The target is a bacterial acyl carrier protein.

Target sequence: MVLEKLKKIISEQFDIDEENITMDSSFQDDLNADSLDLVELIMAIEDEFDLEVDDDEVDKIKTVGDAVEYIQKTTDLE

Starting nanobody, numbered sequentially along the chain: QVQLVESGGGLAKPGGSLRLSCVATGTLSRHSIMGWYRQAPGKDRELVAEIVFAILRRYADSVKGRFTISRDDAKNAVYLQMSDLKSEDTAVYYCNIISFTRVDGVISRDDYWGQGTRVTVSS

In silico complex, binder last:
């Protein structure tokens, strides 16, 4: 399941308990992601889900829910 | 090996403009953070502007509205358009590119810095 895998990635990168990560969590506002964090997160997602995120589409990924939807659309996973 | 070549520095009057250019030799990874830092004499190096993913831009408060960063990934280049220059903008400006690679699931980064280009703003 996309959300469960994504929560593990976020939990490990940001050192946050998975239970505190929700679909509404904002990477910048709630998780305090900086530029380095964002690049590393995108690369971790690309590796886990075997996809390439276009630089022009990164702006669409602001919350955990946005990332889940992007991954689901791109990979047809549930 | 990546090397950065900066150009465009020089002498300007207050209110003037300069355009800095930085071109990387070699191959950068698909995801890179490109930016400009500056260091005035006796001060710490500070971020001026950076661009992430070709669309996400960040500026120091002191230059917001006056400076514009842009990048051309086909040329491995990053630019800083400086307008409405002030004496406090006098500094050595350094191009910085952070290149990210993934090998066997391990993300690593390489920081590249130019040698600097001097900008002097004086009345």
């Amino acid at each position: 399941m996309v959300l469960e895998k994504l929560k593990k990635i976020i939990s490990e990168q940001f050192d946050i308990d998975e239970e505190n990560i929700t679909m509404d969590s904002s990477f910048q506002d709630d998780l305090n992601a900086d530029s380095l964090d964002l690049v590393e997160l995108i690369m971790a997602i690309e590796d886990e889900f075997d996809l390439e995120v276009d630089d022009d589409e990164v702006d669409k990924i602001k919350t955990v829910g946005d990332a889940v939807e992007y991954i689901q659309k791109t990979t047809d996973l549930e | 090996q990546v090397q950065l070549v900066e150009s465009g520095g020089g002498l300007a009057k207050p209110g003037g403009s300069l355009r800095l250019s930085c071109v990387a030799t070699g191959t950068l990874s698909r995801h890179s953070i490109m930016g400009w830092y500056r260091q005035a004499p006796g001060k710490d190096r500070e971020l001026v502007a950076e661009i992430v993913f070709a669309i996400l831009r960040r500026y120091a408060d002191s230059v917001k509205g006056r400076f514009t960063i842009s990048r051309d990934d086909a040329k491995n280049a990053v630019y800083l358009q400086m307008s409405d220059l002030k004496s406090e903008d006098t500094a050595v400006y350094y191009c910085n590119i952070i290149s990210f690679t993934r090998v066997d699931g391990v993300i690593s980064r390489d920081d590249y810095w130019g040698q600097g280009t001097r900008v002097t703003v004086s009345s």

Structures and binding outcomes alike are predictions from modelled interfaces, not measurements.

## Step 1: CDR1 and CDR3

The binder mutations Arg30Lys, Ile33Phe and Phe100Tyr are together expected to weaken binding. Lys30 forms a salt bridge with target Glu52, replacing the arginine's bridge to Glu46. Phe33 keeps target Leu36 but loses Ser35 and Val39, while Tyr100 shifts from Leu36 toward Glu40. The larger rings may fit this helix less well, but no mutation is tested alone. The starting design remains the baseline.

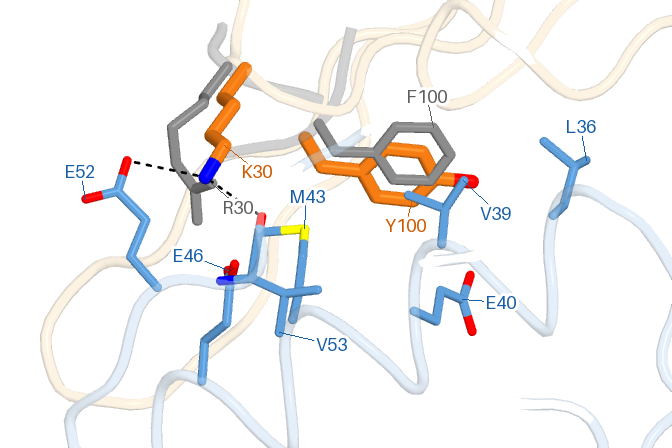
Arg30Lys and Phe100Tyr near target Val39, Met43, Glu46 and Glu52, with old side chains gray, new ones orange and target residues blue. The close-ups each come from a single predicted structure, whose polar contacts are dashed; the text counts only contacts that most of the models share.

## Step 2: position 102

With Arg102Leu in place, predicted binding rises. In CDR3, the arginine had a salt bridge to target Asp47, and both packed against Met43 and hydrogen-bonded to its backbone. Leucine simply rests against Asp47, and binder Leu56 picks up target Asp59. The contacts do not readily explain the gain, though a salt bridge may contribute little once the cost of shedding water is paid. Leu102 joins the baseline.

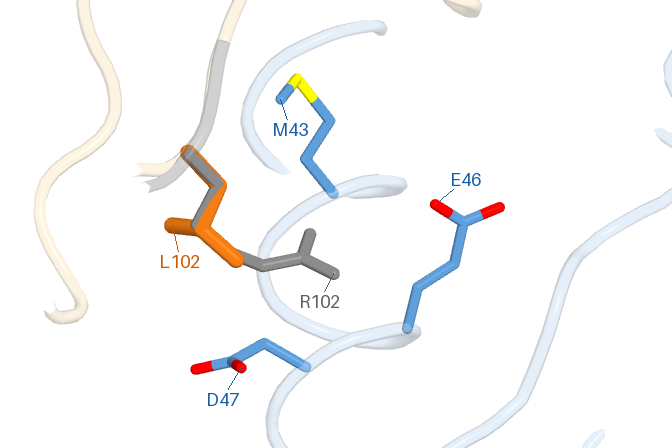
Arg102Leu beside target Met43, Glu46 and Asp47.

## Step 3: position 107

With Ile107Leu, the binder may well hold the target less avidly, according to the prediction. Both isomers lie against target Glu40 and Met43. Elsewhere, binder His31 gains target Ile42 and Asp55, while binder Leu56 leaves Asp59. Isoleucine's branch near the backbone may suit this CDR3 site better, although the contacts give no clear reason. Ile107 stays.

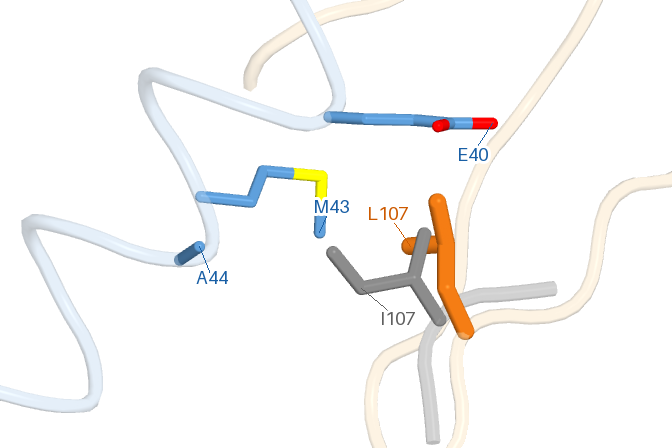
Ile107Leu beside target Glu40, Met43 and Ala44.

## Step 4: position 55

One would expect the Ile55Leu variant to bind more tightly than the baseline. In CDR2, isoleucine lay against target Asp56 and Asp59. Leucine keeps Asp59 and adds a backbone hydrogen bond to it, suggesting that the benefit lies in how the loop settles. Binder His31 also moves from target Met43 to Val39, Ile42 and Asp55. Leu55 is carried forward.

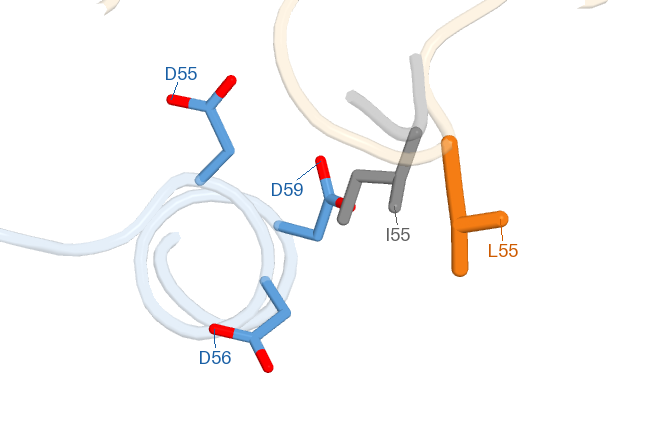
Ile55Leu near target Asp55, Asp56 and Asp59.

## Step 5: position 54

The Ala54Gly mutation compromises predicted affinity. Alanine sat against target Asp55 and Asp56, with its backbone hydrogen-bonded to Asp59, whereas glycine makes no lasting contact. Binder His31 also returns to target Met43. Removing the methyl group probably matters because this part of CDR2 lies directly on the target in the current baseline. Ala54 stays.

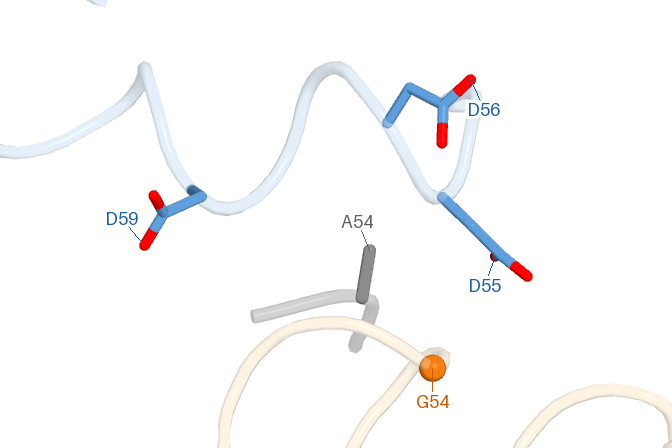
Ala54Gly near target Asp55, Asp56 and Asp59.

## Step 6: CDR2 and CDR3

Phe53Val, Leu56Thr and Gly105Pro are together expected to weaken binding greatly. Binder Phe53 covered target Leu38, Val39, Ile42, Asp55 and Val58, a largely hydrophobic patch, and valine only grazes its edge. Positions 56 and 105 lose already faint contacts, and binder Asp104 approaches the similarly charged target Asp47. Uncovering the patch is a plausible cause, though it is not isolated. All three are dropped.

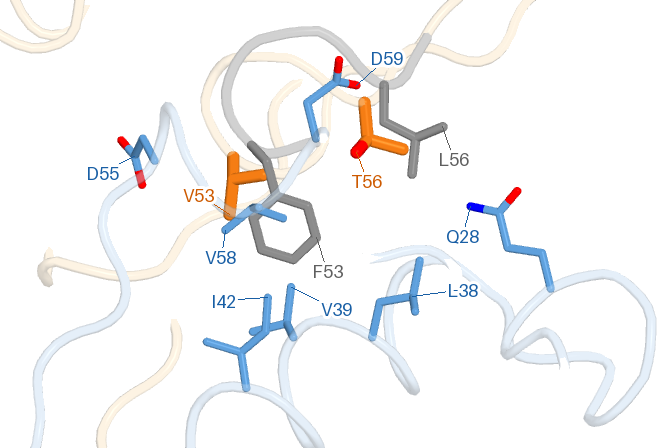
Phe53Val and Leu56Thr near target Leu38, Val39, Ile42, Val58 and Asp59.

## Step 7: three positions in CDR2

With Phe53Leu, Leu55Ser and Leu56Ile in place, modelled binding rises. Leu53 gives up target Leu38 and Asp55 but still covers Val39, Ile42 and Val58, so an aromatic ring appears unnecessary. Ser55 trades the backbone hydrogen bond to target Asp59 for one to the backbone of target Asp55. Ile56 settles against target Val58 and Asp59, where leucine made only glancing contact. The credit belongs to the set, and all three enter the baseline.

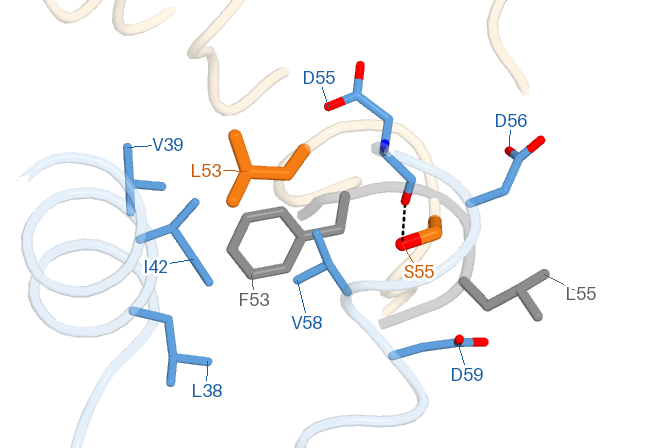
Phe53Leu and Leu55Ser near target Val39, Ile42, Asp55, Val58 and Asp59.

## Step 8: all three loops

With Ser32Asn, Arg58Asn and Ser108Thr, the binder is predicted to hold the target more avidly. Positions 32 and 108 have no persistent target contact before or after. Binder Arg58 hydrogen-bonded to target Ser35, which asparagine only brushes. The contacts leave this improvement unexplained, and all three mutations are kept.

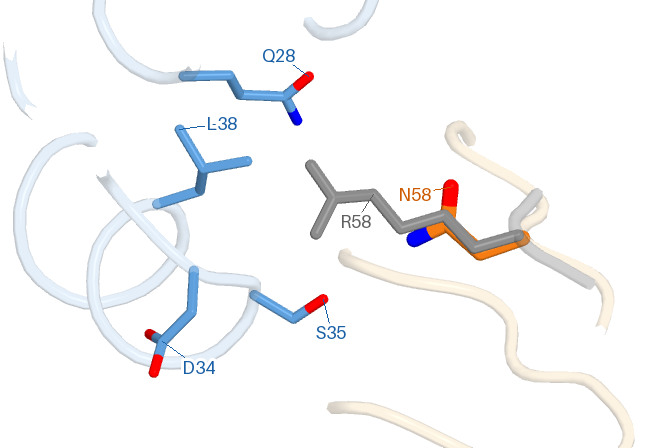
Arg58Asn near target Gln28, Asp34, Ser35 and Leu38.

## Step 9: CDR1 and CDR2

One would expect the variant with Leu28Ile, Val52Ile and Ala54Gly to bind about as tightly as the baseline. Position 28 stays off the target, and Ile52 firms up a light contact with target Ser35. Ala54 now only skims target Asp55, as does glycine. It has less to lose than in step 5, which may explain why the mutation is tolerated, though its companions could mask a cost. The baseline is unchanged.

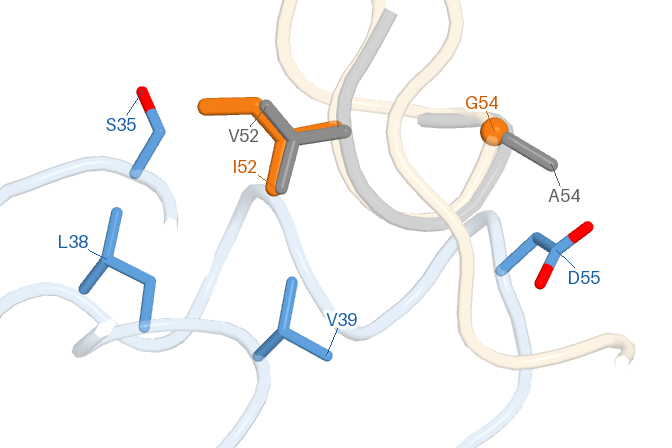
Val52Ile and Ala54Gly near target Ser35, Val39 and Asp55.

## Step 10: position 33

The Ile33Thr mutation lowers predicted affinity. In CDR1, isoleucine rests on target Ser35, Leu36 and Val39, while the smaller, more polar threonine scarcely reaches Leu36 and Val39. Phenylalanine also lost contacts here in step 1, so the site seems to call for a particular shape as well as hydrophobicity. Ile33 stays.

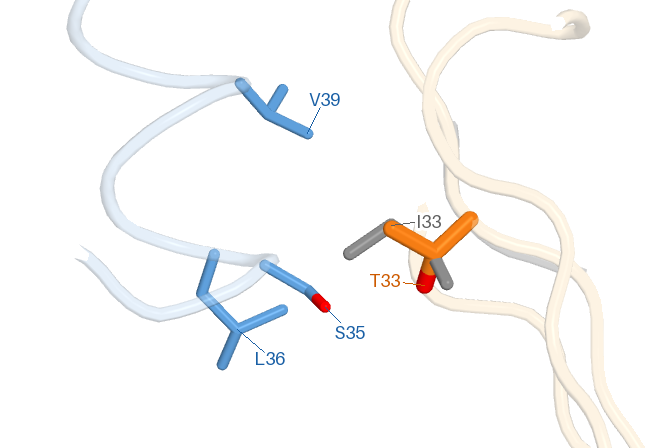
Ile33Thr beside target Ser35, Leu36 and Val39.

## Step 11: CDR2 and CDR3

Val52Ile, Val106Arg and Arg109His are together expected to leave binding about as it is. Ile52 again meets target Ser35, and position 106 stays clear of the target. Binder Arg109 lay against target Leu36 and formed a salt bridge with Glu40, but histidine only grazes them. That bridge is either dispensable or compensated for. None of the three is adopted.

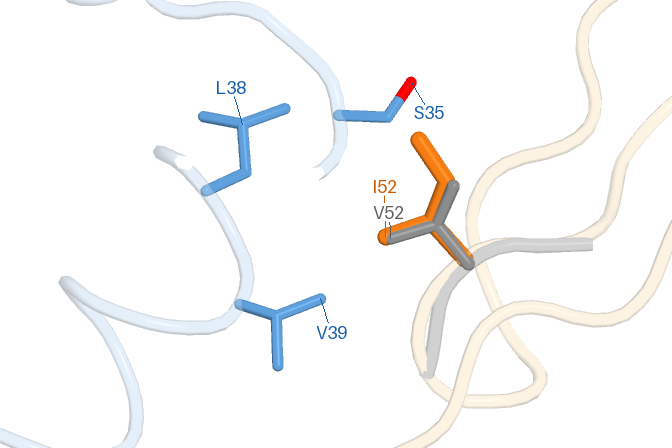
Val52Ile near target Ser35, Leu38 and Val39.

## Step 12: positions 53, 55 and 56

With Leu53Val, Ser55Thr and Ile56Asn in place, predicted binding falls sharply. The shorter valine keeps target Ile42 and Val58 but loses Val39. Polar Asn56 gives up isoleucine's packing on target Val58 and Asp59. Thr55 hydrogen-bonds to target Asp59 instead of the Asp55 backbone. As in step 6, reduced hydrophobic cover from positions 53 and 56 is a likely cause. The baseline stands.

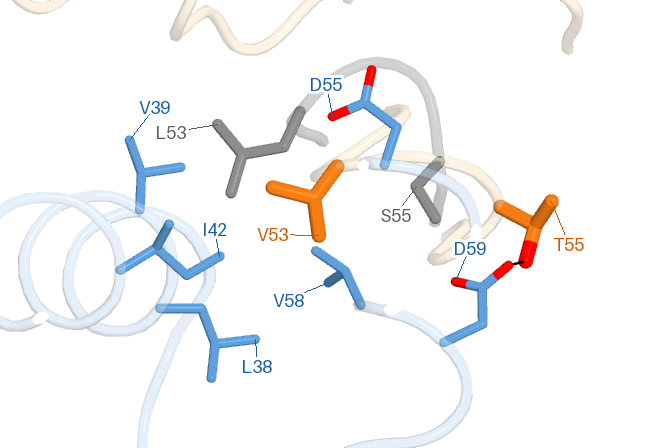
Leu53Val and Ser55Thr near target Val39, Ile42, Asp55, Val58 and Asp59.

## Step 13: positions 55, 56 and 100

With Ser55Thr, Ile56Arg and Phe100Met, the prediction is that the binder holds the target less avidly. Thr55 again bonds to target Asp59. Arg56 forms a salt bridge with that residue and reaches Leu38, but leaves Val58. Met100 keeps target Val39, Glu40 and Met43 while losing Leu36, and binder Ile107 slips off Met43. The new charge pair apparently cannot offset the other changes, and the set is discarded.

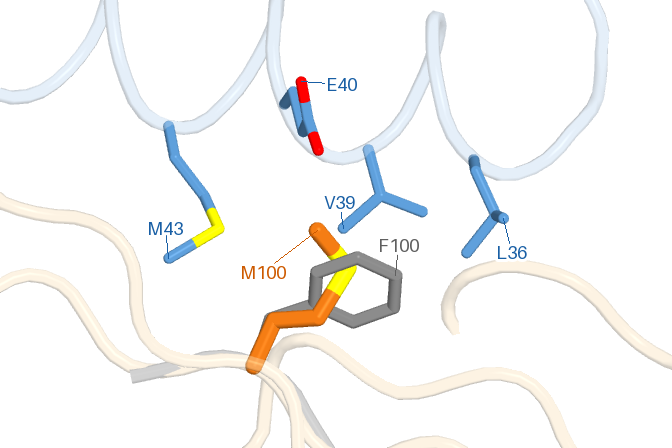
Phe100Met beside target Leu36, Val39, Glu40 and Met43.

## Step 14: positions 53, 98 and 107

One would expect the variant with Leu53Gly, Ile98Thr and Ile107Asn to bind far more weakly than the baseline. Glycine vacates the patch formed by target Val39, Ile42 and Val58. Asn107 hardly reaches target Glu40 and Met43, and Thr98 loses a slight touch on Leu36. CDR2 gains backbone hydrogen bonds to target Asp59, but these seem a poor substitute for buried hydrophobic side chains. None is kept.

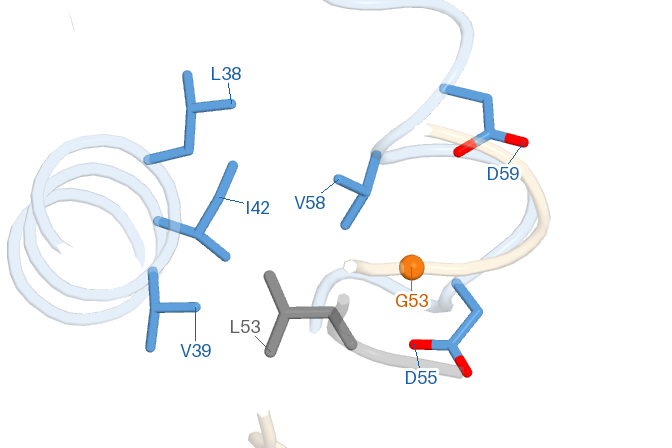
Leu53Gly near target Val39, Ile42 and Val58.

## Step 15: positions 55, 58 and 102

The combination of Ser55Thr, Asn58Ser and Leu102Glu reduces computed affinity. This time Thr55 preserves the hydrogen bond to the backbone of target Asp55, and Ser58 loses only a faint contact with target Ser35. Glu102 puts a negative charge beside target Asp47, where leucine had packed. Repulsion is plausible, but threonine at 55 has appeared only in designs predicted to be weaker and may share the blame. The baseline holds.

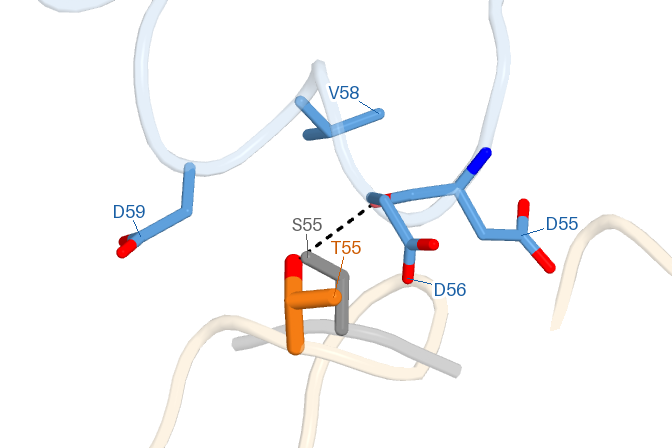
Ser55Thr near target Asp55, Asp56, Val58 and Asp59.

## Step 16: position 106

Val106Arg alone is expected to leave binding essentially unchanged. Neither side chain makes sustained contact with the target, so the added positive charge presumably finds no partner despite the acidic surface. Val106 stays.

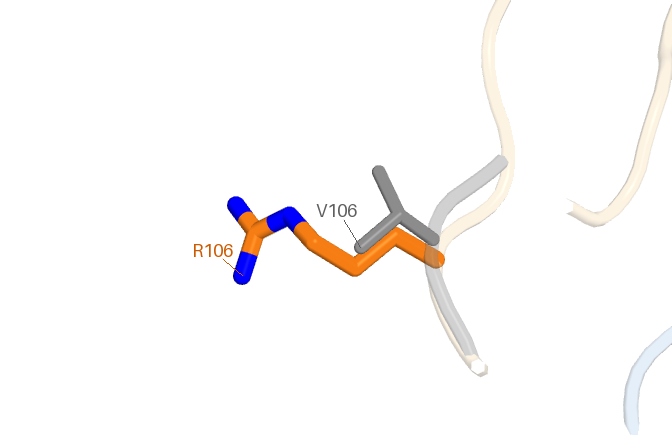
Val106Arg, with no target residue close enough to be drawn.

## What the target wants

The best design is the baseline from step 8, predicted to bind far better than the start. It carries Ser32Asn, Phe53Leu, Ile55Ser, Leu56Ile, Arg58Asn, Arg102Leu and Ser108Thr.

Final sequence: QVQLVESGGGLAKPGGSLRLSCVATGTLSRHNIMGWYRQAPGKDRELVAEIVLASIRNYADSVKGRFTISRDDAKNAVYLQMSDLKSEDTAVYYCNIISFTLVDGVITRDDYWGQGTRVTVSS

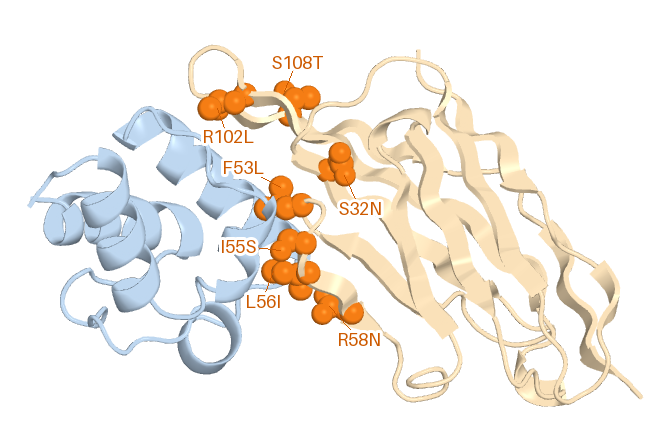
The final complex, with the target pale blue, the binder pale orange and side chains that differ from the start as orange spheres.

The predictions favor well-fitted hydrophobic side chains on the nonpolar surface of this acidic target. Binder Ile33 and Phe100 cover target Leu36 and Val39, with Phe100 and Ile107 against Met43. Binder Leu53 and Ile56 together cover target Val39, Ile42 and Val58. Shape seems to matter, since even leucine in place of Ile107 is disfavored.

Around this core, the best design places binder Arg30 and His31 at target Glu46, binder Glu50 at target Ser35, and binder Ser55 at the backbone of target Asp55, although their individual worth is untested. Beside target Asp47, the predictions prefer leucine at 102 to arginine.

They argue against shrinking position 53 to valine or glycine, putting polar residues at 33, 56 or 107, and bringing acidic side chains near target Asp47, though much of that evidence comes from combined mutations. Positive charge alone brings no predicted gain in these designs, so it should not come at the expense of hydrophobic packing.